# Mutating a nanobody against a Streptomyces DUF7683 protein

A phenylalanine in a loop marked this site on the target, a DUF7683 domain-containing protein from Streptomyces. Every structure here was predicted and every binding outcome inferred from those models, with nothing measured.

Target sequence: MIYRIAQYHKDEDFTDDRWDVTHLGEQTIAEVFHITHPDHLGDVYRVTAEQAAKLAPLTGLTFDLGTYVYQLEPSID

Starting nanobody: QLQLVESGGGLVQAGGSMRLSCAASRNIDDFVMGWHRQAPGKQRELVAKIKDDSTDYADSVKGRFTISRDNTKNTVYLQMNSLKVEDTAVYYCAAKDITLYRPYWGQGTQVTVSS

Predicted starting complex, target first:
Amino acid sequence: MIYRIAQYHKDEDFTDDRWDVTHLGEQTIAEVFHITHPDHLGDVYRVTAEQAAKLAPLTGLTFDLGTYVYQLEPSID
Amino acid sequence: QLQLVESGGGLVQAGGSMRLSCAASRNIDDFVMGWHRQAPGKQRELVAKIKDDSTDYADSVKGRFTISRDNTKNTVYLQMNSLKVEDTAVYYCAAKDITLYRPYWGQGTQVTVSS
Repeated sequence: MIYRIAQYHKDEDFTDDRWDVTHLGEQTIAEVFHITHPDHLGDVYRVTAEQAAKLAPLTGLTFDLGTYVYQLEPSID
Repeated sequence: QLQLVESGGGLVQAGGSMRLSCAASRNIDDFVMGWHRQAPGKQRELVAKIKDDSTDYADSVKGRFTISRDNTKNTVYLQMNSLKVEDTAVYYCAAKDITLYRPYWGQGTQVTVSS
């Protein structure tokens, strides 16, 4: 399973960026997103302000939640 | 799930005209539709966008390019007139439902403008 943080613009801008965060490991991802069942690690999750605060030091990403929507997007590449 | 397929690209002489088409796999009434282009070694840039009857253009193409849509055919067009060598790029169709945020992209069609 590959995990990415995707960034989309809230308005009519076509921003479509993403970063691979698979290196955090599934246990860390589950803790950040409050995922209690292994079957739900395959779902898409919105990055909230709480989750952005936890992810920023782990990833080095800067979250601008006023401008963008961020999602955890799992994939089987 | 939305698929976009661009067509109409090719080779054209400077000063010529060309029309690109973007066929969508479903209804596009509620989408913002756009054309982007990417020249070799450059970043992809917005060329034109349309939502309902409202259009917007990059300064470099204003007065030369016209975006339009035919919702009965689920198709968006880019009419390109007075083409210049600097218009040479791969042209991509894009679609975005504002409420879902994630955009959809076509595969691209090459436009080459020769002098």

Numbering runs sequentially along each chain, without an antibody scheme. Initially, the target's F14 lay against binder residues V32 in CDR1, H36 and W105 in the framework, and A94, K96 and P103 in CDR3. Each step mutated the parent sequence, meaning the best design so far.

## Step 1: V32A + I98L

V32A + I98L came out behind in the prediction. Alanine kept valine's contact with target E12 but no longer reached F14, while L98 in CDR3 settled against E12. Binder W105 also lost its hydrogen bond to target D16.

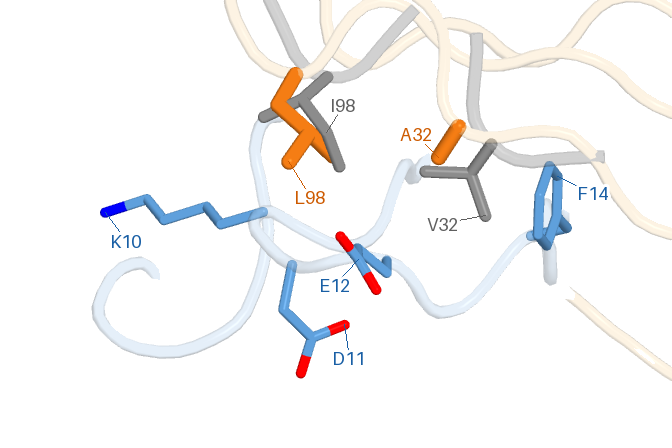
V32A + I98L near target K10, E12 and F14, with old side chains gray, new ones orange and target residues blue. These views use one predicted model apiece and draw its polar contacts as dashes; a bond that most other predictions lack is treated as absent in the text.

## Step 2: A94Y + R102Y

A94Y + R102Y scored far below the parent sequence. A94 had touched target F14, and R102 target Y8, but the variant could not be placed reliably. Tyrosine may have been too bulky for alanine's space.

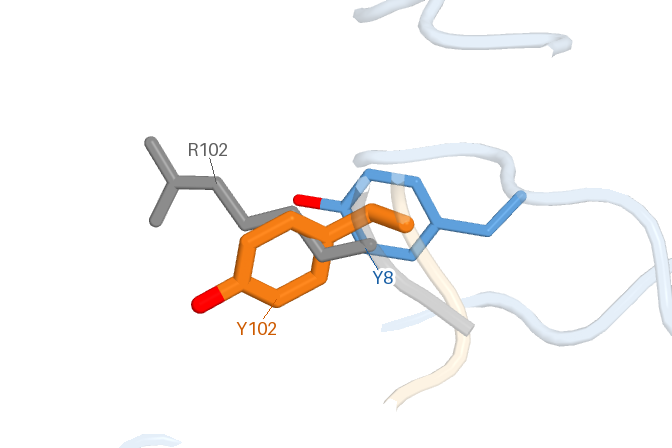
R102Y beside target Y8, overlaid on the parent pose.

## Step 3: G34L + P103L

The predicted effect of G34L + P103L was strongly negative. G34 in CDR1 had grazed target F14, and P103 had rested on target Y8, F14 and D16. No dependable pose emerged, so crowding remained only a possibility.

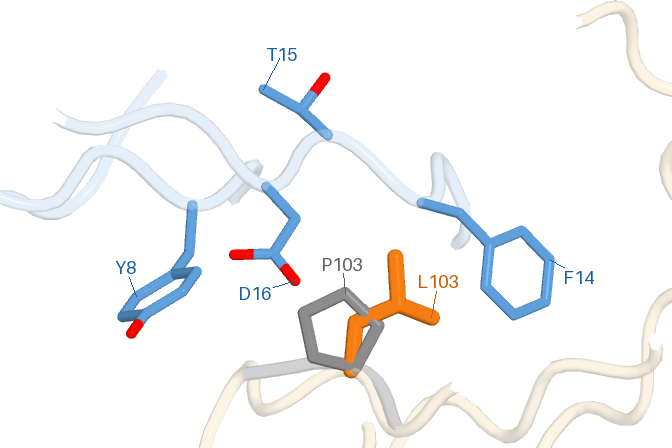
P103L overlaid on the parent pose, near target Y8, F14 and D16.

## Step 4: V32I + I98R

V32I + I98R was predicted to bind more weakly. I32 preserved packing against target E12 and F14, while R98 found no lasting partner. Binder K51 picked up target E12, but W105's hydrogen bond to target D16 disappeared.

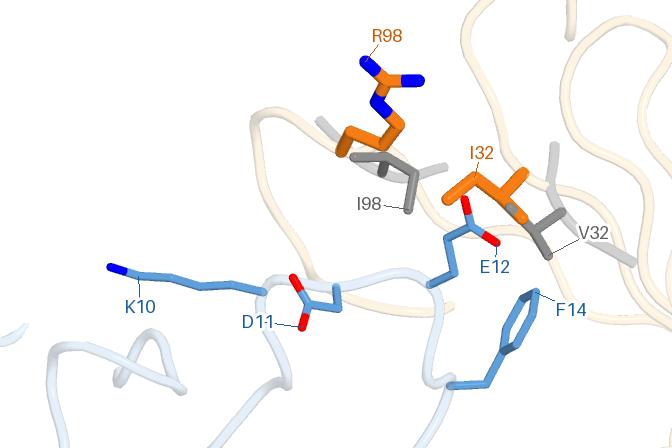
V32I + I98R with target K10, E12 and F14.

## Step 5: K49Y + Y101W

K49Y + Y101W fell far behind in the prediction. K49 in CDR2 had formed a salt bridge with target E12, which neutral tyrosine cannot do. Y101 in CDR3 had lain against target Y8, K10 and V69. The new contacts were uncertain.

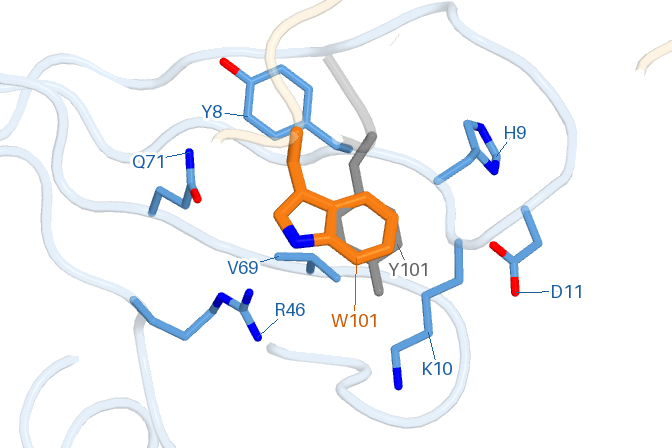
Y101W among target Y8, K10 and V69.

## Step 6: V32I + P103R

V32I + P103R was expected to reduce affinity sharply. The model gave no trustworthy arrangement, but a long, charged arginine plausibly suited proline's place beside the target's aromatic Y8 and F14 poorly.

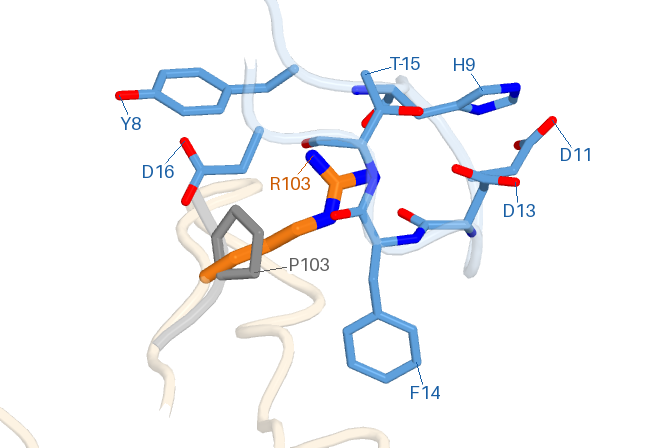
P103R superimposed on the parent pose, with target Y8, F14 and D16.

## Step 7: Y101F + P103Q

Y101F + P103Q scored far below the parent sequence. Both original residues had touched target Y8. One mutation removed a hydroxyl and the other introduced a polar amide, but without a reliable pose their effects stayed unclear.

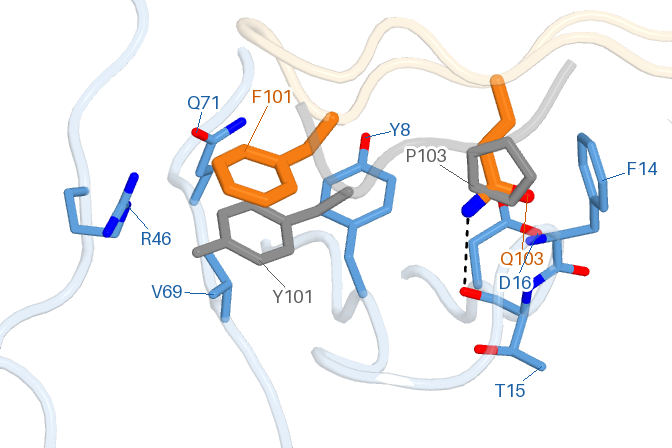
Y101F + P103Q near target Y8, F14, D16 and V69.

## Step 8: V32I + P103I

V32I + P103I came out ahead in the prediction and became the parent sequence. I103 retained proline's contacts with target Y8, F14 and D16, while I32 kept target F14 and exchanged E12 for D13.

Binder K49 likewise moved its salt bridge to target D13, and binder L100 gained a backbone hydrogen bond to target Q71. Binder K96 leaned on target D13 but gave up its bonds to the H9 and D11 backbone. This variant differed from step 6 only at position 103, so isoleucine was favored over arginine there, probably because a nonpolar side chain suited the neighboring rings.

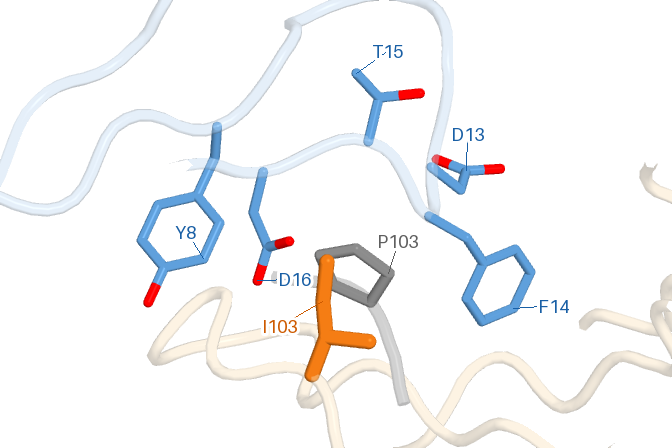
P103I with target Y8, D13, F14 and D16.

## Step 9: A94S + I103L

A94S + I103L was predicted to bind much more weakly. Both positions had bordered target F14, and the variant's placement was unresolved. Serine's polarity or leucine's different branching could have disturbed that packing.

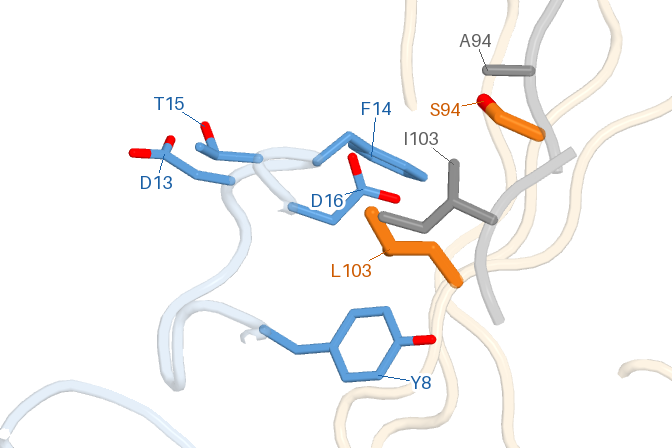
A94S + I103L beside target Y8, F14 and D16.

## Step 10: L100Y + Y101T

For L100Y + Y101T, the predicted effect was large and negative. Y100 in CDR3 kept the backbone hydrogen bond to target Q71. T101 reached only target Y8, where tyrosine had also covered R46 and V69, suggesting that this surface needed a larger side chain.

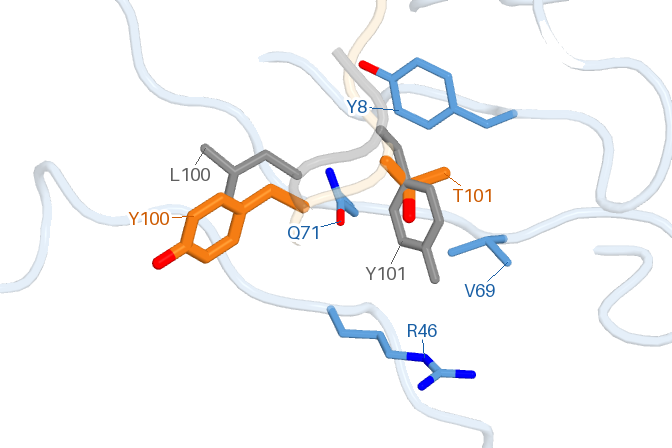
L100Y + Y101T with target Y8, R46, V69 and Q71.

## Step 11: G34D + Y101F

G34D + Y101F came out far behind in the prediction, with no credible pose. Phenylalanine preserved the ring that had met target Y8, whereas aspartate may have forced a charge against target F14.

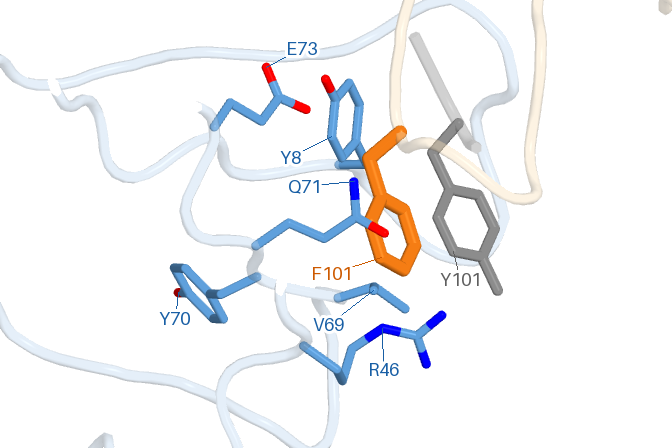
Y101F laid onto the parent pose, near target Y8, R46 and V69.

## Step 12: G34D + Y101D

G34D + Y101D also scored far below the parent sequence, and its contacts could not be assigned. With or without a ring at position 101, the outcome was similar, casting suspicion on the shared G34D without isolating it.

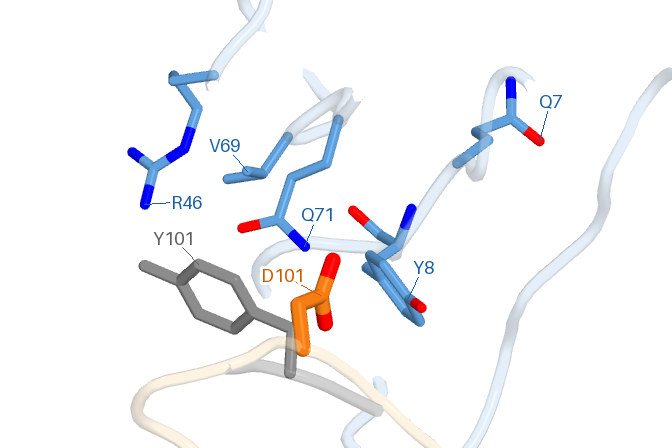
Y101D laid onto the parent pose, beside target Y8, R46 and V69.

## Step 13: G34M + Y101W

G34M + Y101W was expected to reduce affinity greatly. Both mutations added bulk, near target F14 and Y8 respectively, and no convincing complex resulted. Even an uncharged side chain may have been too much at position 34.

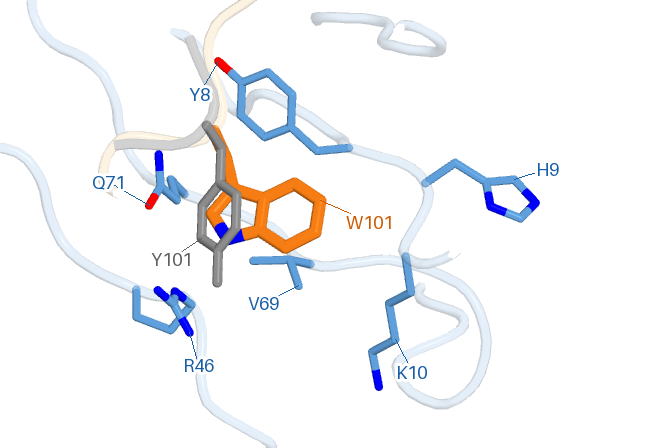
Y101W overlaid on the parent pose, with target Y8, K10 and V69.

## Step 14: G34R + R102Y

The prediction put G34R + R102Y far behind. Tyrosine removed a positive charge close to the target's like-charged R18, but R34 added charge and bulk near target F14. The binding geometry was too uncertain to separate these effects.

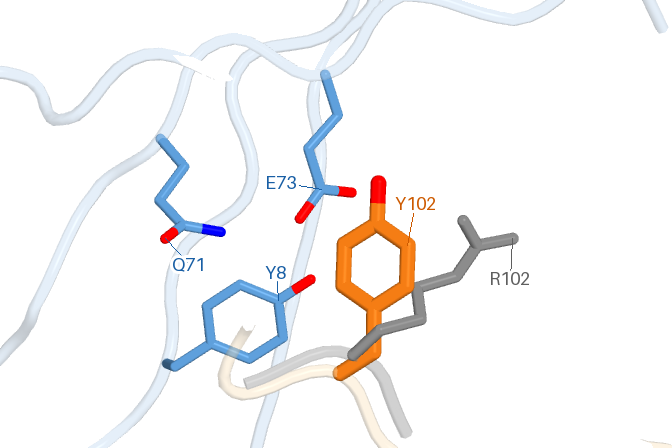
R102Y superimposed on the parent pose, near target Y8, Q71 and E73.

## Step 15: M33G + A95V

M33G + A95V scored about level with the parent sequence and was not kept. These CDR1 and CDR3 positions only skimmed target F14, before and after. Changes elsewhere may have balanced out: for example, binder K96 regained its bond to the target's H9 backbone while binder L100 lost its bond to target Q71.

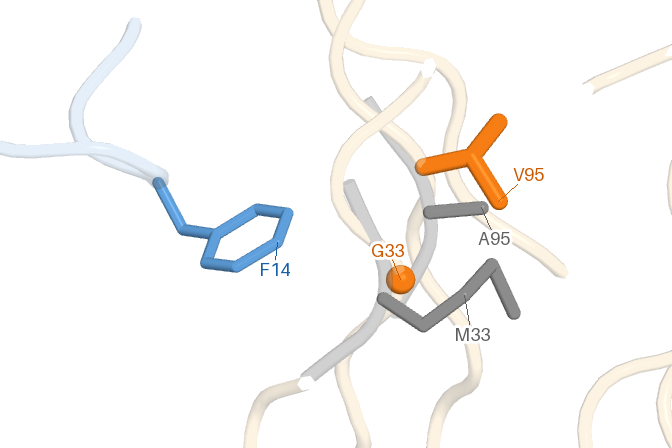
M33G + A95V around target F14.

## Step 16: I32F + A94V

I32F + A94V was predicted to bind far more weakly. Both larger residues still met target F14, but F32 lost target D13 and binder W105 left F14, hinting at overcrowding. A new salt bridge from binder R102 to target E73 and a restored bond from K96 to the target's H9 backbone evidently did not compensate.

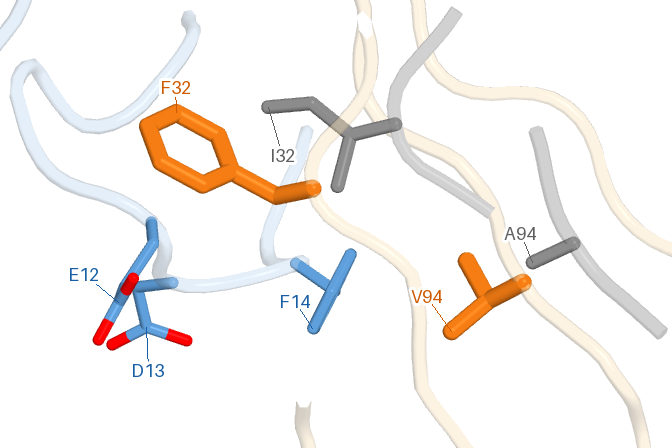
I32F + A94V with target E12, D13 and F14.

## Step 17: K96R + I103V

K96R + I103V had a negative predicted effect. R96 lost lysine's salt bridge to target D13 but added a hydrogen bond to the target's H9 backbone. V103 touched the same residues as isoleucine, though perhaps less snugly, being a carbon smaller.

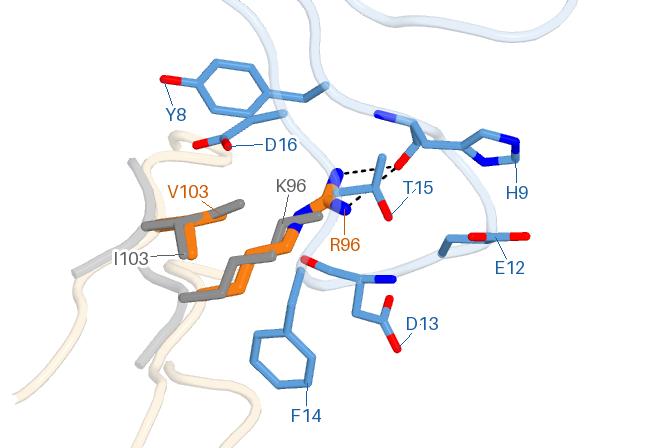
K96R + I103V near target Y8, H9, D13 and F14.

## Step 18: K96R + Y101W

K96R + Y101W was expected to enhance affinity and became the parent sequence. R96 again lacked the salt bridge, but still bonded to the target's D13 backbone and lay against D13 and F14. W101 kept target Y8 and V69 while trading R46 for K10, and binder R102 gained a salt bridge to target E73.

Tryptophan's broad ring may have suited this patch, although neither mutation was tested alone. Each had scored lower with other partners, showing how a pairing can hide a usable mutation.

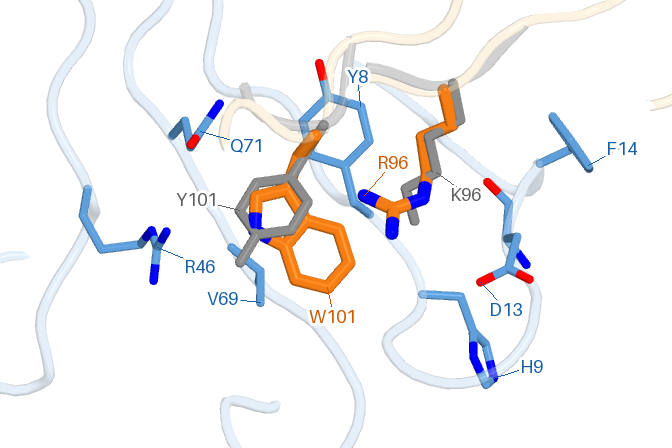
K96R + Y101W among target Y8, D13, F14 and V69.

## Step 19: I32L + L100V

I32L + L100V scored far below the new parent sequence. L32 still touched target D13 and F14, but V100 lost the backbone hydrogen bond to target Q71 and made no consistent contact. Valine branches close to the backbone and may have altered the loop's shape.

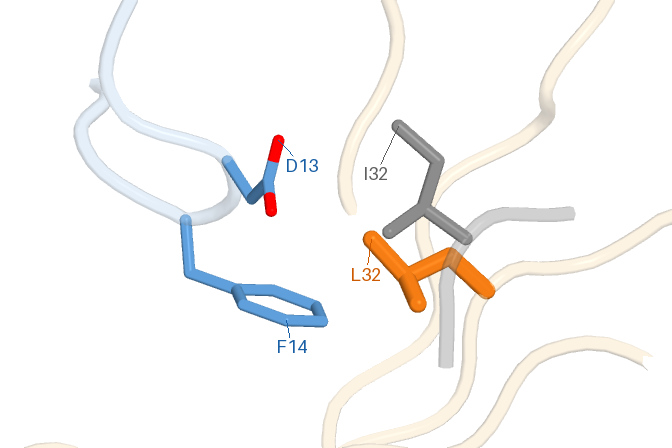
I32L beside target D13 and F14.

## The resulting design

The best design came from step 18 and carried V32I + K96R + Y101W + P103I. It came out far ahead of the start in the prediction, with a confidently modelled interface.

Final sequence: QLQLVESGGGLVQAGGSMRLSCAASRNIDDFIMGWHRQAPGKQRELVAKIKDDSTDYADSVKGRFTISRDNTKNTVYLQMNSLKVEDTAVYYCAARDITLWRIYWGQGTQVTVSS

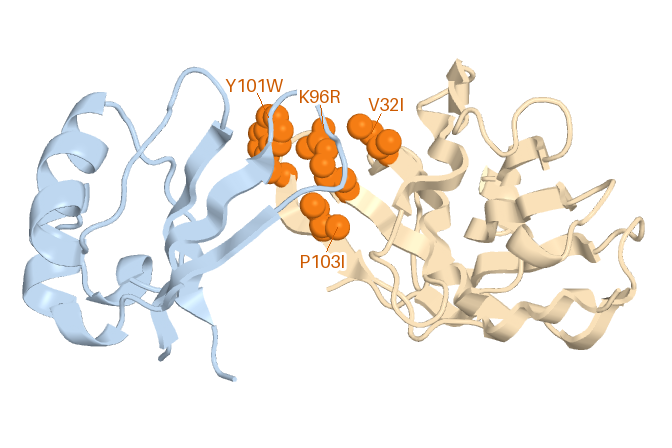
The whole complex, with the target pale blue, the binder pale orange and the mutated side chains as orange spheres.

## What this target wanted from a binder

The predictions favored a close, largely nonpolar fit around target F14, supplied by binder I32, H36, L46, A94, I103 and W105, with K49 and R96 alongside. Isoleucine at positions 32 and 103 did best, together with the small G34 and A94.

Around that core, the models favored a large aromatic at binder position 101 against target Y8, K10 and V69. Positive side chains at 49 and 102 paired with target D13 and E73, R96 bonded to the target's D13 backbone, and L100's backbone held target Q71.

The changes to avoid, as predicted, were any substitution tried at binder 34 or 94, leucine or polar residues at 103, small residues at 101, and alanine, leucine or phenylalanine at 32. Because mutations always came in pairs, these single-position preferences remained inferences.